# Redesigning a minibinder against a Eubacteriales nucleotidyltransferase domain

The target, a nucleotidyltransferase domain-containing protein from Eubacteriales: MKNSQLENKLREFINGVDREYPIELAYLFGSYARGTENSQSDIDIALLFQNQYTKYEELIIRGQIIDKGLSVFSRPIDLVSLNSAPPLLKYEIIGDSLILKDSKTRSSFESLAIREYFDFQYYSRIYNEAVISRIRNDDYFAKKVE

The starting design, an 82-residue minibinder with three helices: MARRYKRRIVEKLPPENVIMFLRFELEDAEEIEEELERKLKEGSTDKKELRRVRRLLKRILDDIEDAAEILEDKIIEEARRR

A model of the two together, with the target as the first chain:
Amino acid sequence: MKNSQLENKLREFINGVDREYPIELAYLFGSYARGTENSQSDIDIALLFQNQYTKYEELIIRGQIIDKGLSVFSRPIDLVSLNSAPPLLKYEIIGDSLILKDSKTRSSFESLAIREYFDFQYYSRIYNEAVISRIRNDDYFAKKVE
Amino acid sequence: MARRYKRRIVEKLPPENVIMFLRFELEDAEEIEEELERKLKEGSTDKKELRRVRRLLKRILDDIEDAAEILEDKIIEEARRR
């Protein structure tokens, strides 16, 4: 019941943000989405904006939304922009979240995010295993003989 | 701060994915810093904006520091399993 009240309040908040910064998708994630929040938990929100912004512009917009959220919820809001989030973060969020604002593009967005994550994971594993292997072996001058 | 969620994600990752997470965060910080420098030269920002940017940029740098610590731990742990 209280989660229902919070969820409705979050949807109203998102609608307010949407009027100033058009939002395609909004997700609640983290402890509040799982129902494991405590008195020190932040409210974790992920947004997919309709407009393109630079990283600096996103930071400014994120700060404005966080400030507004604090006055509305009397709790800190943490905000992730899905437009610029790494594939890993997008994958984790969409797999462990509740929708706050939906759209017809959701399934396409989530399908792409999942595909990007697995492509990224495969490609990155091959390259970075070579790098990590060299890091482990980089002490071969200091390597102890066994 | 909102570090806890990202820290939990990074803790689950294999080391190669932590390296990629670090690269993304560093690139973000660099882009933000470059635009901030431009705005300062142009005089197109104010004290309130600067305080907000500094606070949020510090959060990015804290995330980088956390991920680097976790990467070090993972590399050490993998070396011990040999």

The site took in the target helix running from Lys55 to Asp67, a patch around Pro86, Leu88 and Glu92, and a helical stretch from Phe120 to Arg136. Every structure and outcome here was computed, and none comes from an experiment. Each mutant was built from and compared with the best design so far, called the reference, which at first was the starting design.

## 1. Leu36 to Phe

Binder Leu36, in the second helix, packed against target Tyr56. With Phe in its place, predicted affinity was essentially unchanged, and the reference stayed.

Phe36 rested on the same tyrosine, while binder Arg59 gained a salt bridge to target Asp78. Either hydrophobic side chain seemed adequate, and the aromatic ring offered no evident advantage.

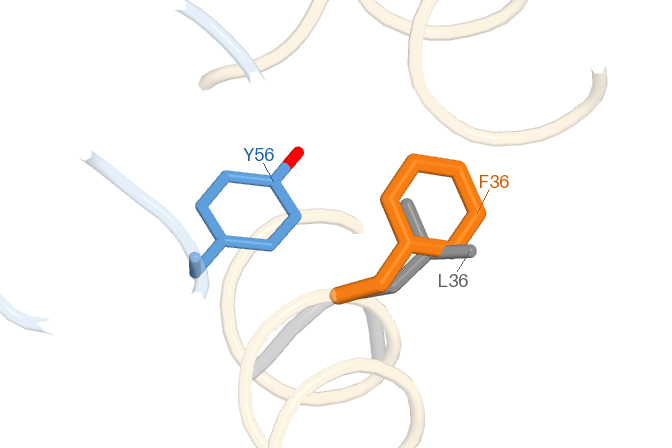
Leu36 to Phe beside target Tyr56, with the old side chain gray, the new one orange and target residues blue. Only one of the repeated predictions is pictured each time, with dashes for its possible hydrogen bonds; some don't hold up in repeat predictions, and the text doesn't count them.

## 2. Arg55 to Tyr

In the binder's third helix, Arg55 formed a salt bridge with target Asp67. The Tyr mutant was predicted to bind more weakly and was dropped.

Tyr55 found no lasting partner. Losing the charge pair may have contributed, since a neutral ring cannot balance a carboxylate. New polar contacts, from binder Arg23 to target Tyr127 and binder Glu31 to target Lys55, apparently did not compensate.

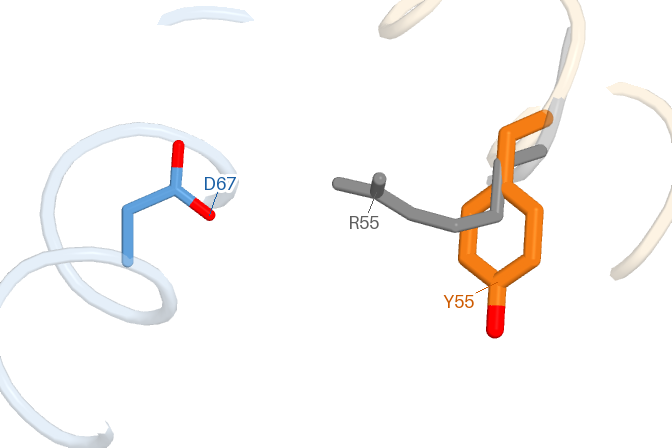
Arg55 to Tyr, shown with target Asp67.

## 3. Ile9 to Lys

Ile9, in the binder's first helix, lay against target Glu92. Replacing it with Lys made the design far less likely to bind, by the model, and the reference stood.

No reliable binding pose emerged, so the new contacts could not be read. Lysine might seem a natural partner for glutamate, but target Leu88 and Leu89 were also nearby, and a charge probably suited those greasy surroundings poorly.

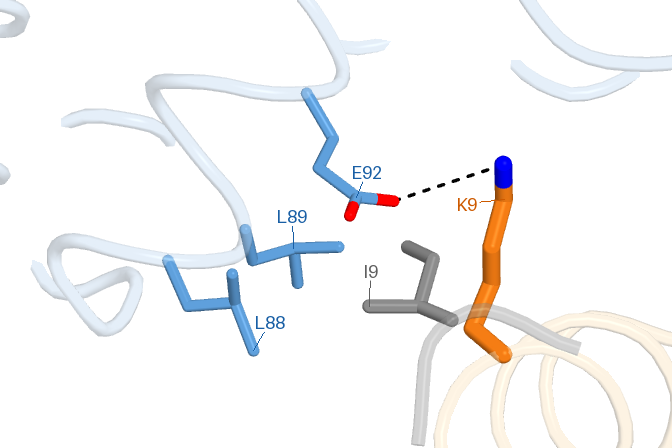
Ile9 to Lys, shown with target Leu88, Leu89 and Glu92.

## 4. Leu56 to Trp

Binder Leu56, in the third helix, touched target Leu59. The Trp mutant came out ahead in the prediction and became the reference.

Trp56 kept the same partner, and its broad ring may have covered that leucine more fully. Distant contacts changed too: binder Lys12 formed a salt bridge with target Glu92, binder Glu16 gained a backbone hydrogen bond with target Ser124, and binder Tyr5 traded target Gly30 for Val80. The benefit may therefore have come partly from how the whole binder settled.

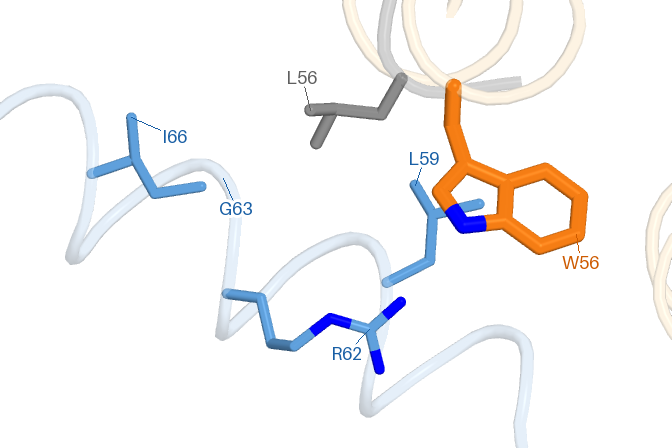
Leu56 to Trp, shown with target Leu59, Arg62, Gly63 and Ile66.

## 5. Phe24 to Leu

Phe24, in the binder's second helix, sat on target Pro86. Predicted affinity decreased with Leu there, so Phe was retained.

Leu24 made no persistent contact with the target, and binder Pro15 lost its hold on target Ile132. Aromatic rings pack well against proline, and the smaller leucine probably could not supply the same reach or flat face.

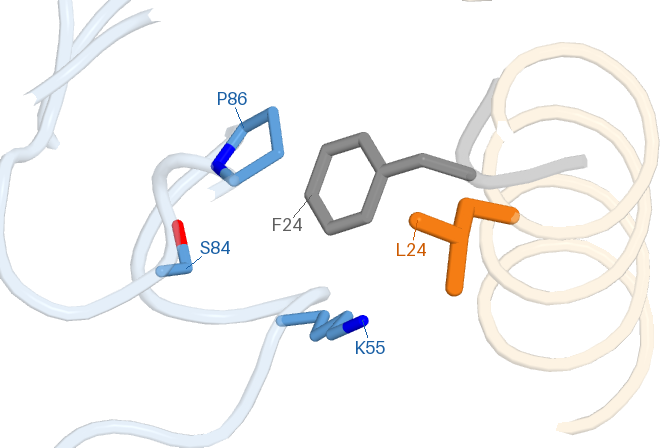
Phe24 to Leu, shown with target Lys55, Ser84 and Pro86.

## 6. Glu35 to Tyr

Binder Glu35, also in the second helix, leaned on target Tyr56. The mutant with Tyr at this position was predicted to bind much worse and was discarded.

The model could not place this binder with confidence, leaving no contacts to explain the result. One possibility is that a bulky ring crowded target Tyr56, which was already surrounded by binder side chains.

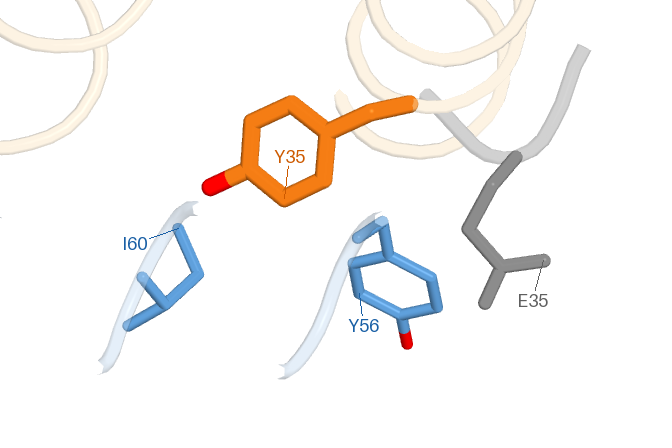
Glu35 to Tyr, shown with target Tyr56 and Ile60.

## 7. Ile9 to Val, Asn17 to Ala and Arg55 to His

In the reference, binder Ile9 packed on target Leu88 and Glu92, while binder Asn17 touched target Phe120 and hydrogen-bonded to Ser124. Binder Arg55 had no stable contact at this stage. The triple mutant came out behind in the prediction and was not kept.

Val9 preserved the isoleucine's partners, and His55 remained unengaged. Ala17, which has no polar side chain, lost the hydrogen bond and only grazed the target. That was the most visible local loss, although the replacements could not be judged separately.

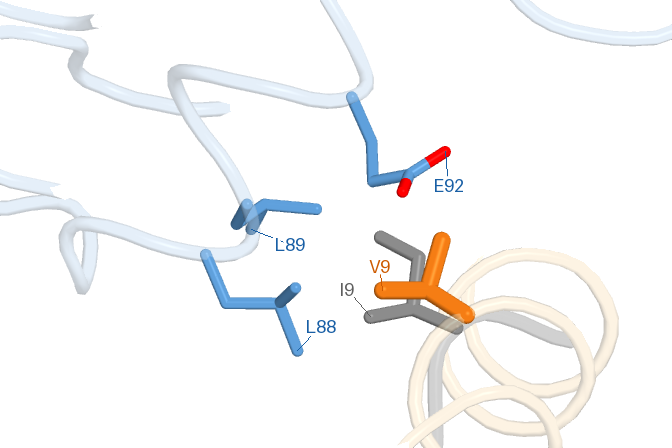
Ile9 to Val, shown with target Leu88, Leu89 and Glu92.

## 8. Arg52 to Ile

From the third helix, binder Arg52 lay across target Gly63 and Gln64 and formed a salt bridge with Asp67. With Ile there, the design was predicted to bind far more tightly, and it took over as the reference.

Ile52 packed on target Ile60 and Gly63. Glycine leaves an open spot on a helix, and a compact hydrophobic side chain plausibly filled the space beside Ile60 better than a flexible, charged one. Binder Arg55 paired with target Asp67 in this design, so that charge still had a partner. Farther away, binder Ala2, Tyr5 and Arg8 gained packing against target Gln40, Asp44 and Arg34, respectively.

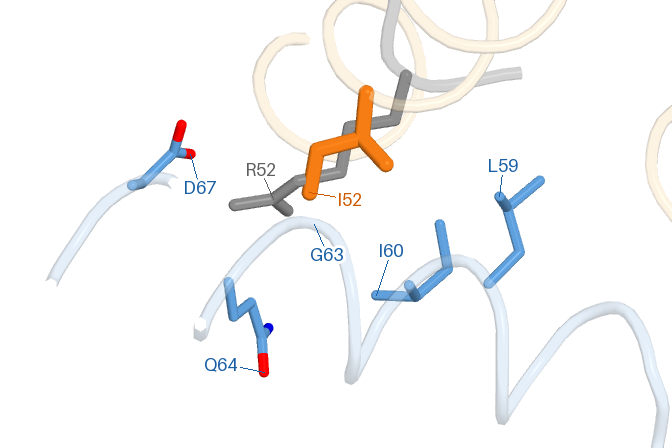
Arg52 to Ile, shown with target Leu59, Ile60, Gly63, Gln64 and Asp67.

## 9. Pro14 to Asn

Pro14, in the loop before the binder's second helix, had no regular contact with the target. Asn made no appreciable difference to predicted binding, and the reference was kept.

Asn14 was equally detached, which suggested that the loop tolerated losing proline's rigidity.

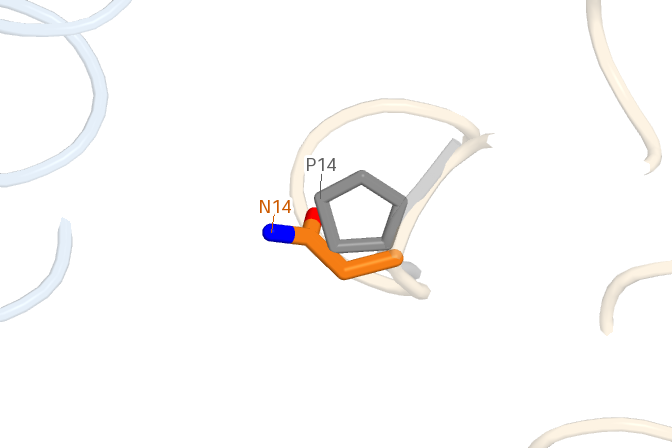
Pro14 to Asn, with no target residue near enough to be drawn.

## 10. Arg55 to Tyr, Trp56 to Leu and Leu61 to Lys

All three positions lay in the binder's third helix. Arg55 paired with target Asp67 and hydrogen-bonded to the backbone of Gly63, Trp56 covered target Leu59, and Leu61 had no settled contact. The mutant came out level in the prediction and did not displace the reference.

Neither Tyr55 nor Lys61 engaged the target, while Leu56 packed on target Leu59 and Arg62. Binder Ala2 gained backbone hydrogen bonds with target Asp44 and Asp78. Mutants 2 and 4 would have suggested a penalty here. The Ile52 background, Lys61 or the rearranged N-terminus may have offset it, so neither Arg55 nor Trp56 looked indispensable.

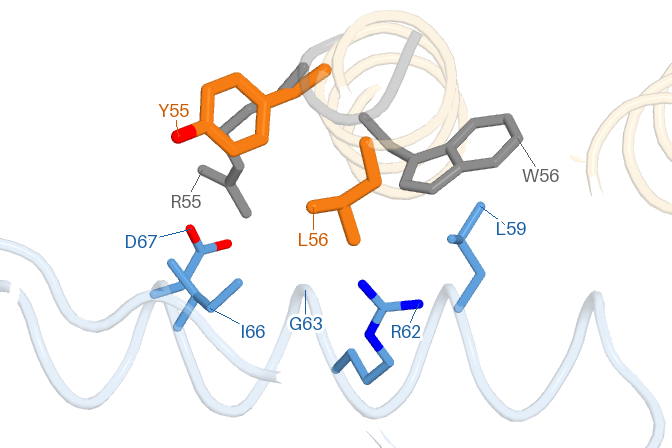
Trp56 to Leu and Arg55 to Tyr, shown with target Leu59, Arg62, Gly63, Ile66 and Asp67.

## 11. Met20 to Glu, Glu35 to Arg and Lys39 to Arg

Along the binder's second helix, Met20 packed on target Phe120, and both Glu35 and Lys39 touched target Tyr56. Predicted affinity decreased sharply, and the mutant was set aside.

The binder shifted on the target. Glu20 scarcely reached Phe120, and Arg39 lost its contact, though Arg35 still touched Tyr56. Binder Ile32 came away from target Lys55 and Tyr56. A carboxylate facing a phenylalanine and extra bulk around the tyrosine were both plausible causes, but neither was tested alone in this background.

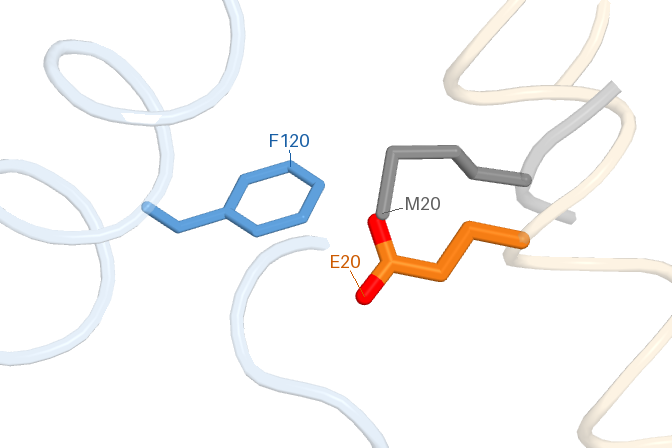
Met20 to Glu, shown with target Phe120.

## 12. Arg82 to Gln

Arg82, the binder's last residue, made no sustained contact with the target. The Gln mutant was predicted to bind about as well as the reference, which remained in place.

Gln82 also stayed clear of the target, so removing the charge presumably disturbed little.

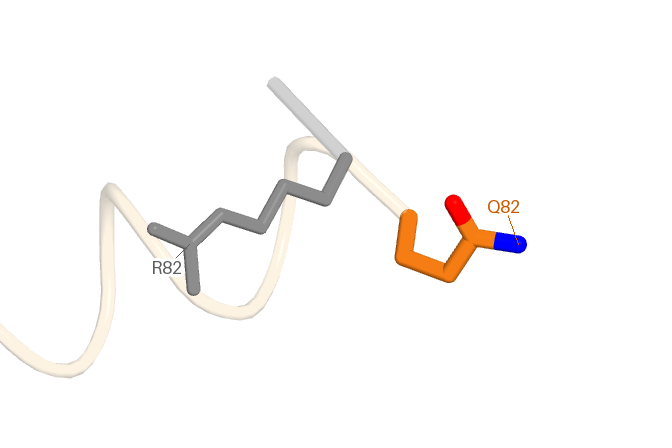
Arg82 to Gln, with no target residue within drawing distance.

## 13. Pro15 to Ile, Glu16 to Gly and Lys48 to Glu

At the start of the binder's second helix, Pro15 had no firm contact and Glu16 only brushed target Asn128. In the third helix, Lys48 just reached target Asp67. This mutant was predicted to bind better, and all three replacements passed into the new reference.

Ile15 packed on target Val131 and Ile135, and Gly16 made a backbone hydrogen bond with Asn128. Binder Pro14 and Asn17 also engaged that asparagine, and binder Met20 reached target Tyr127. Added hydrophobic packing and the closer approach that glycine allows could explain the gain. Glu48, however, put a like charge near target Asp67 and may simply have been tolerated. No replacement could be credited individually.

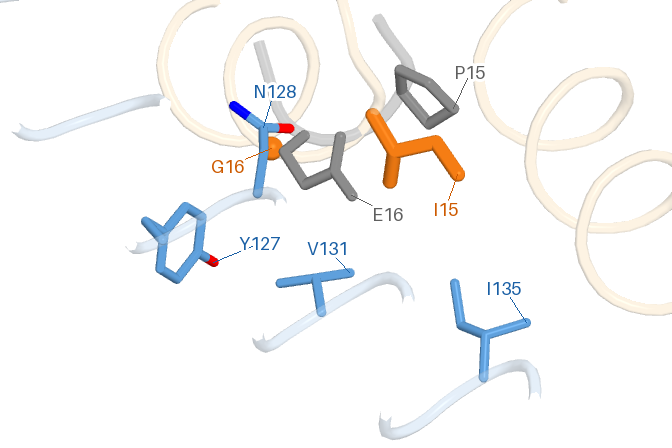
Glu16 to Gly and Pro15 to Ile, shown with target Tyr127, Asn128, Val131 and Ile135.

## 14. Met20 to Val, Glu42 to Asp and Arg82 to Gln

Binder Met20 now spanned target Phe120, Ser124 and Tyr127, whereas binder Glu42, in the same helix, had no consistent partner. Binder Arg82 packed on target Arg136 and formed a salt bridge with Asp138. Predicted affinity held roughly steady, and so the reference did not change.

Val20 kept only Phe120, Asp42 stayed unengaged, and Gln82 hardly met Arg136. The lost contacts seemed dispensable, perhaps because a hydrophobic side chain still covered the phenylalanine.

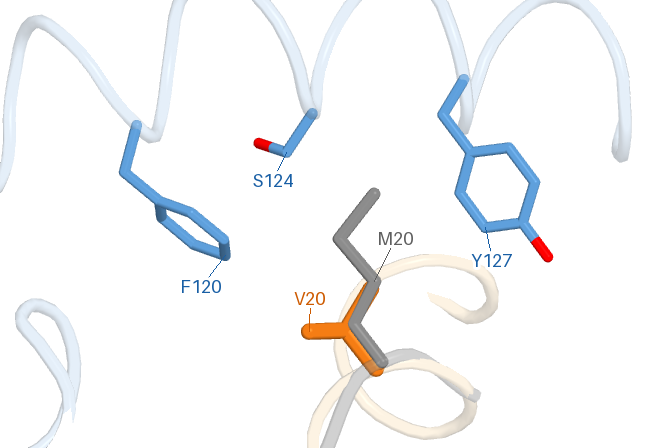
Met20 to Val, shown with target Phe120, Ser124 and Tyr127.

## 15. Asn17 to Glu, Asp28 to Leu and Val53 to Ala

Binder Asn17 hydrogen-bonded to target Ser124 and Asn128, binder Asp28 formed a salt bridge with target Lys55, and binder Val53 packed on target Tyr56. By the model, the mutant was less likely to bind, and it went no further.

Glu17 kept the bond to Ser124 and touched Phe120 but lost Asn128. Leu28 exchanged the salt bridge for packing on target Lys55 and Leu59, while Ala53 only skimmed Tyr56 and Ile60. Each replacement gave something up, so any of them could have contributed.

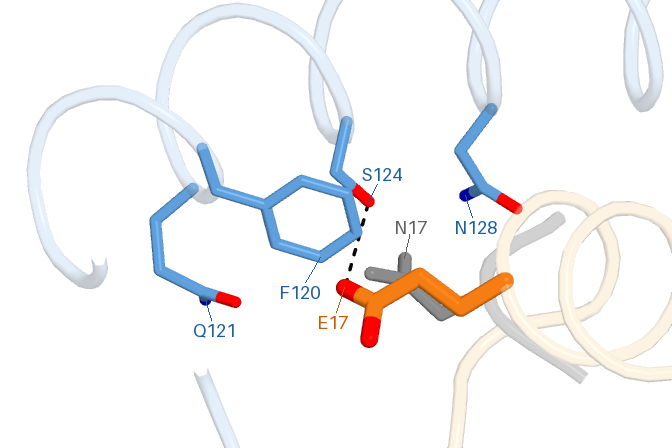
Asn17 to Glu, shown with target Phe120, Gln121, Ser124 and Asn128.

## 16. Glu31 to Asp

Glu31, in the binder's second helix, packed against target Lys55 and formed a salt bridge with it. Shortening it to Asp left predicted binding much the same, and Glu stayed.

Asp31 preserved both interactions, probably because the flexible lysine could meet a carboxylate at either length.

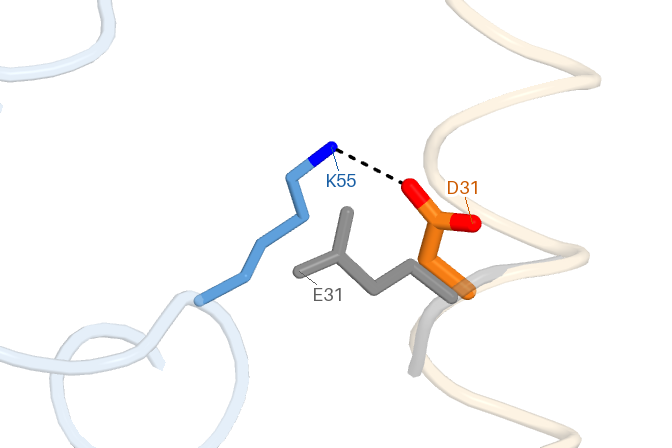
Glu31 to Asp, shown with target Lys55.

## 17. Ala2 to Val

Near the binder's N-terminus, Ala2 made only glancing contact with target Gln40, Asp42 and Arg75. The Val mutant came out neither ahead nor behind in the prediction and was not adopted.

Val2 packed on Gln40, but the salt bridge from binder Arg4 to target Asp78 disappeared. Extra hydrophobic bulk seemed to offer little at this polar edge.

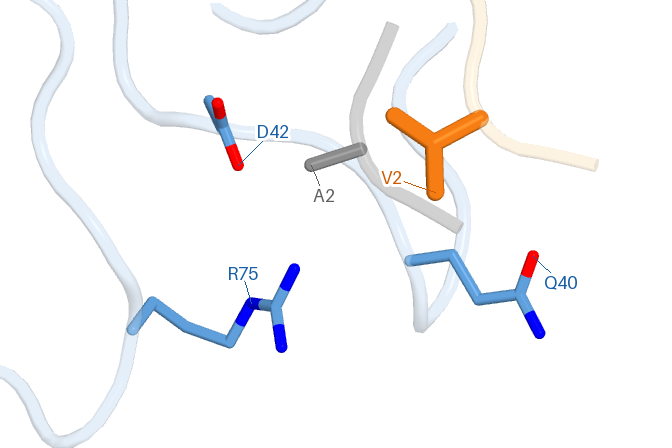
Ala2 to Val, shown with target Gln40, Asp42 and Arg75.

## The final design and what the target wants

The best design overall was mutant 13: MARRYKRRIVEKLPIGNVIMFLRFELEDAEEIEEELERKLKEGSTDKEELRIVRRWLKRILDDIEDAAEILEDKIIEEARRR

It carried Pro15 to Ile, Glu16 to Gly, Lys48 to Glu, Arg52 to Ile and Leu56 to Trp. Its interface was modelled with confidence, and it was predicted to bind far more tightly than the starting design.

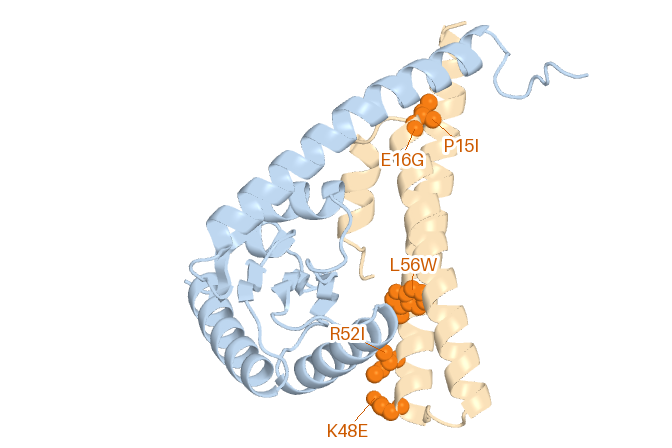
The whole final complex, with the target pale blue, the binder pale orange and side chains that differ from the start as orange spheres.

Most clearly, the predictions favored hydrophobic packing on the target helix bearing Tyr56, Leu59, Ile60 and Gly63. That meant Ile at binder position 52 and Trp at 56, though Leu served there in one combination, with Ile32, Val53 and either Leu or Phe at 36 alongside. They also favored a branched hydrophobic residue at binder position 9, by target Leu88, and an aromatic ring at 24, on target Pro86.

Against the target's Phe120 to Ile135 stretch, the preferred arrangement was binder Ile15, Gly16 and a hydrogen-bonding Asn17, with Met or Val at 20, although this evidence came from combined replacements. The best design also kept acidic residues at binder positions 28 and 31 for target Lys55, and arginines near target Asp67.

The predictions argued against Lys at binder position 9, Leu at 24 and Tyr at 35, and less directly against a charge at 20 or added bulk at 35 and 39. The single replacements tried at the binder's termini and in its first connecting loop made little predicted difference.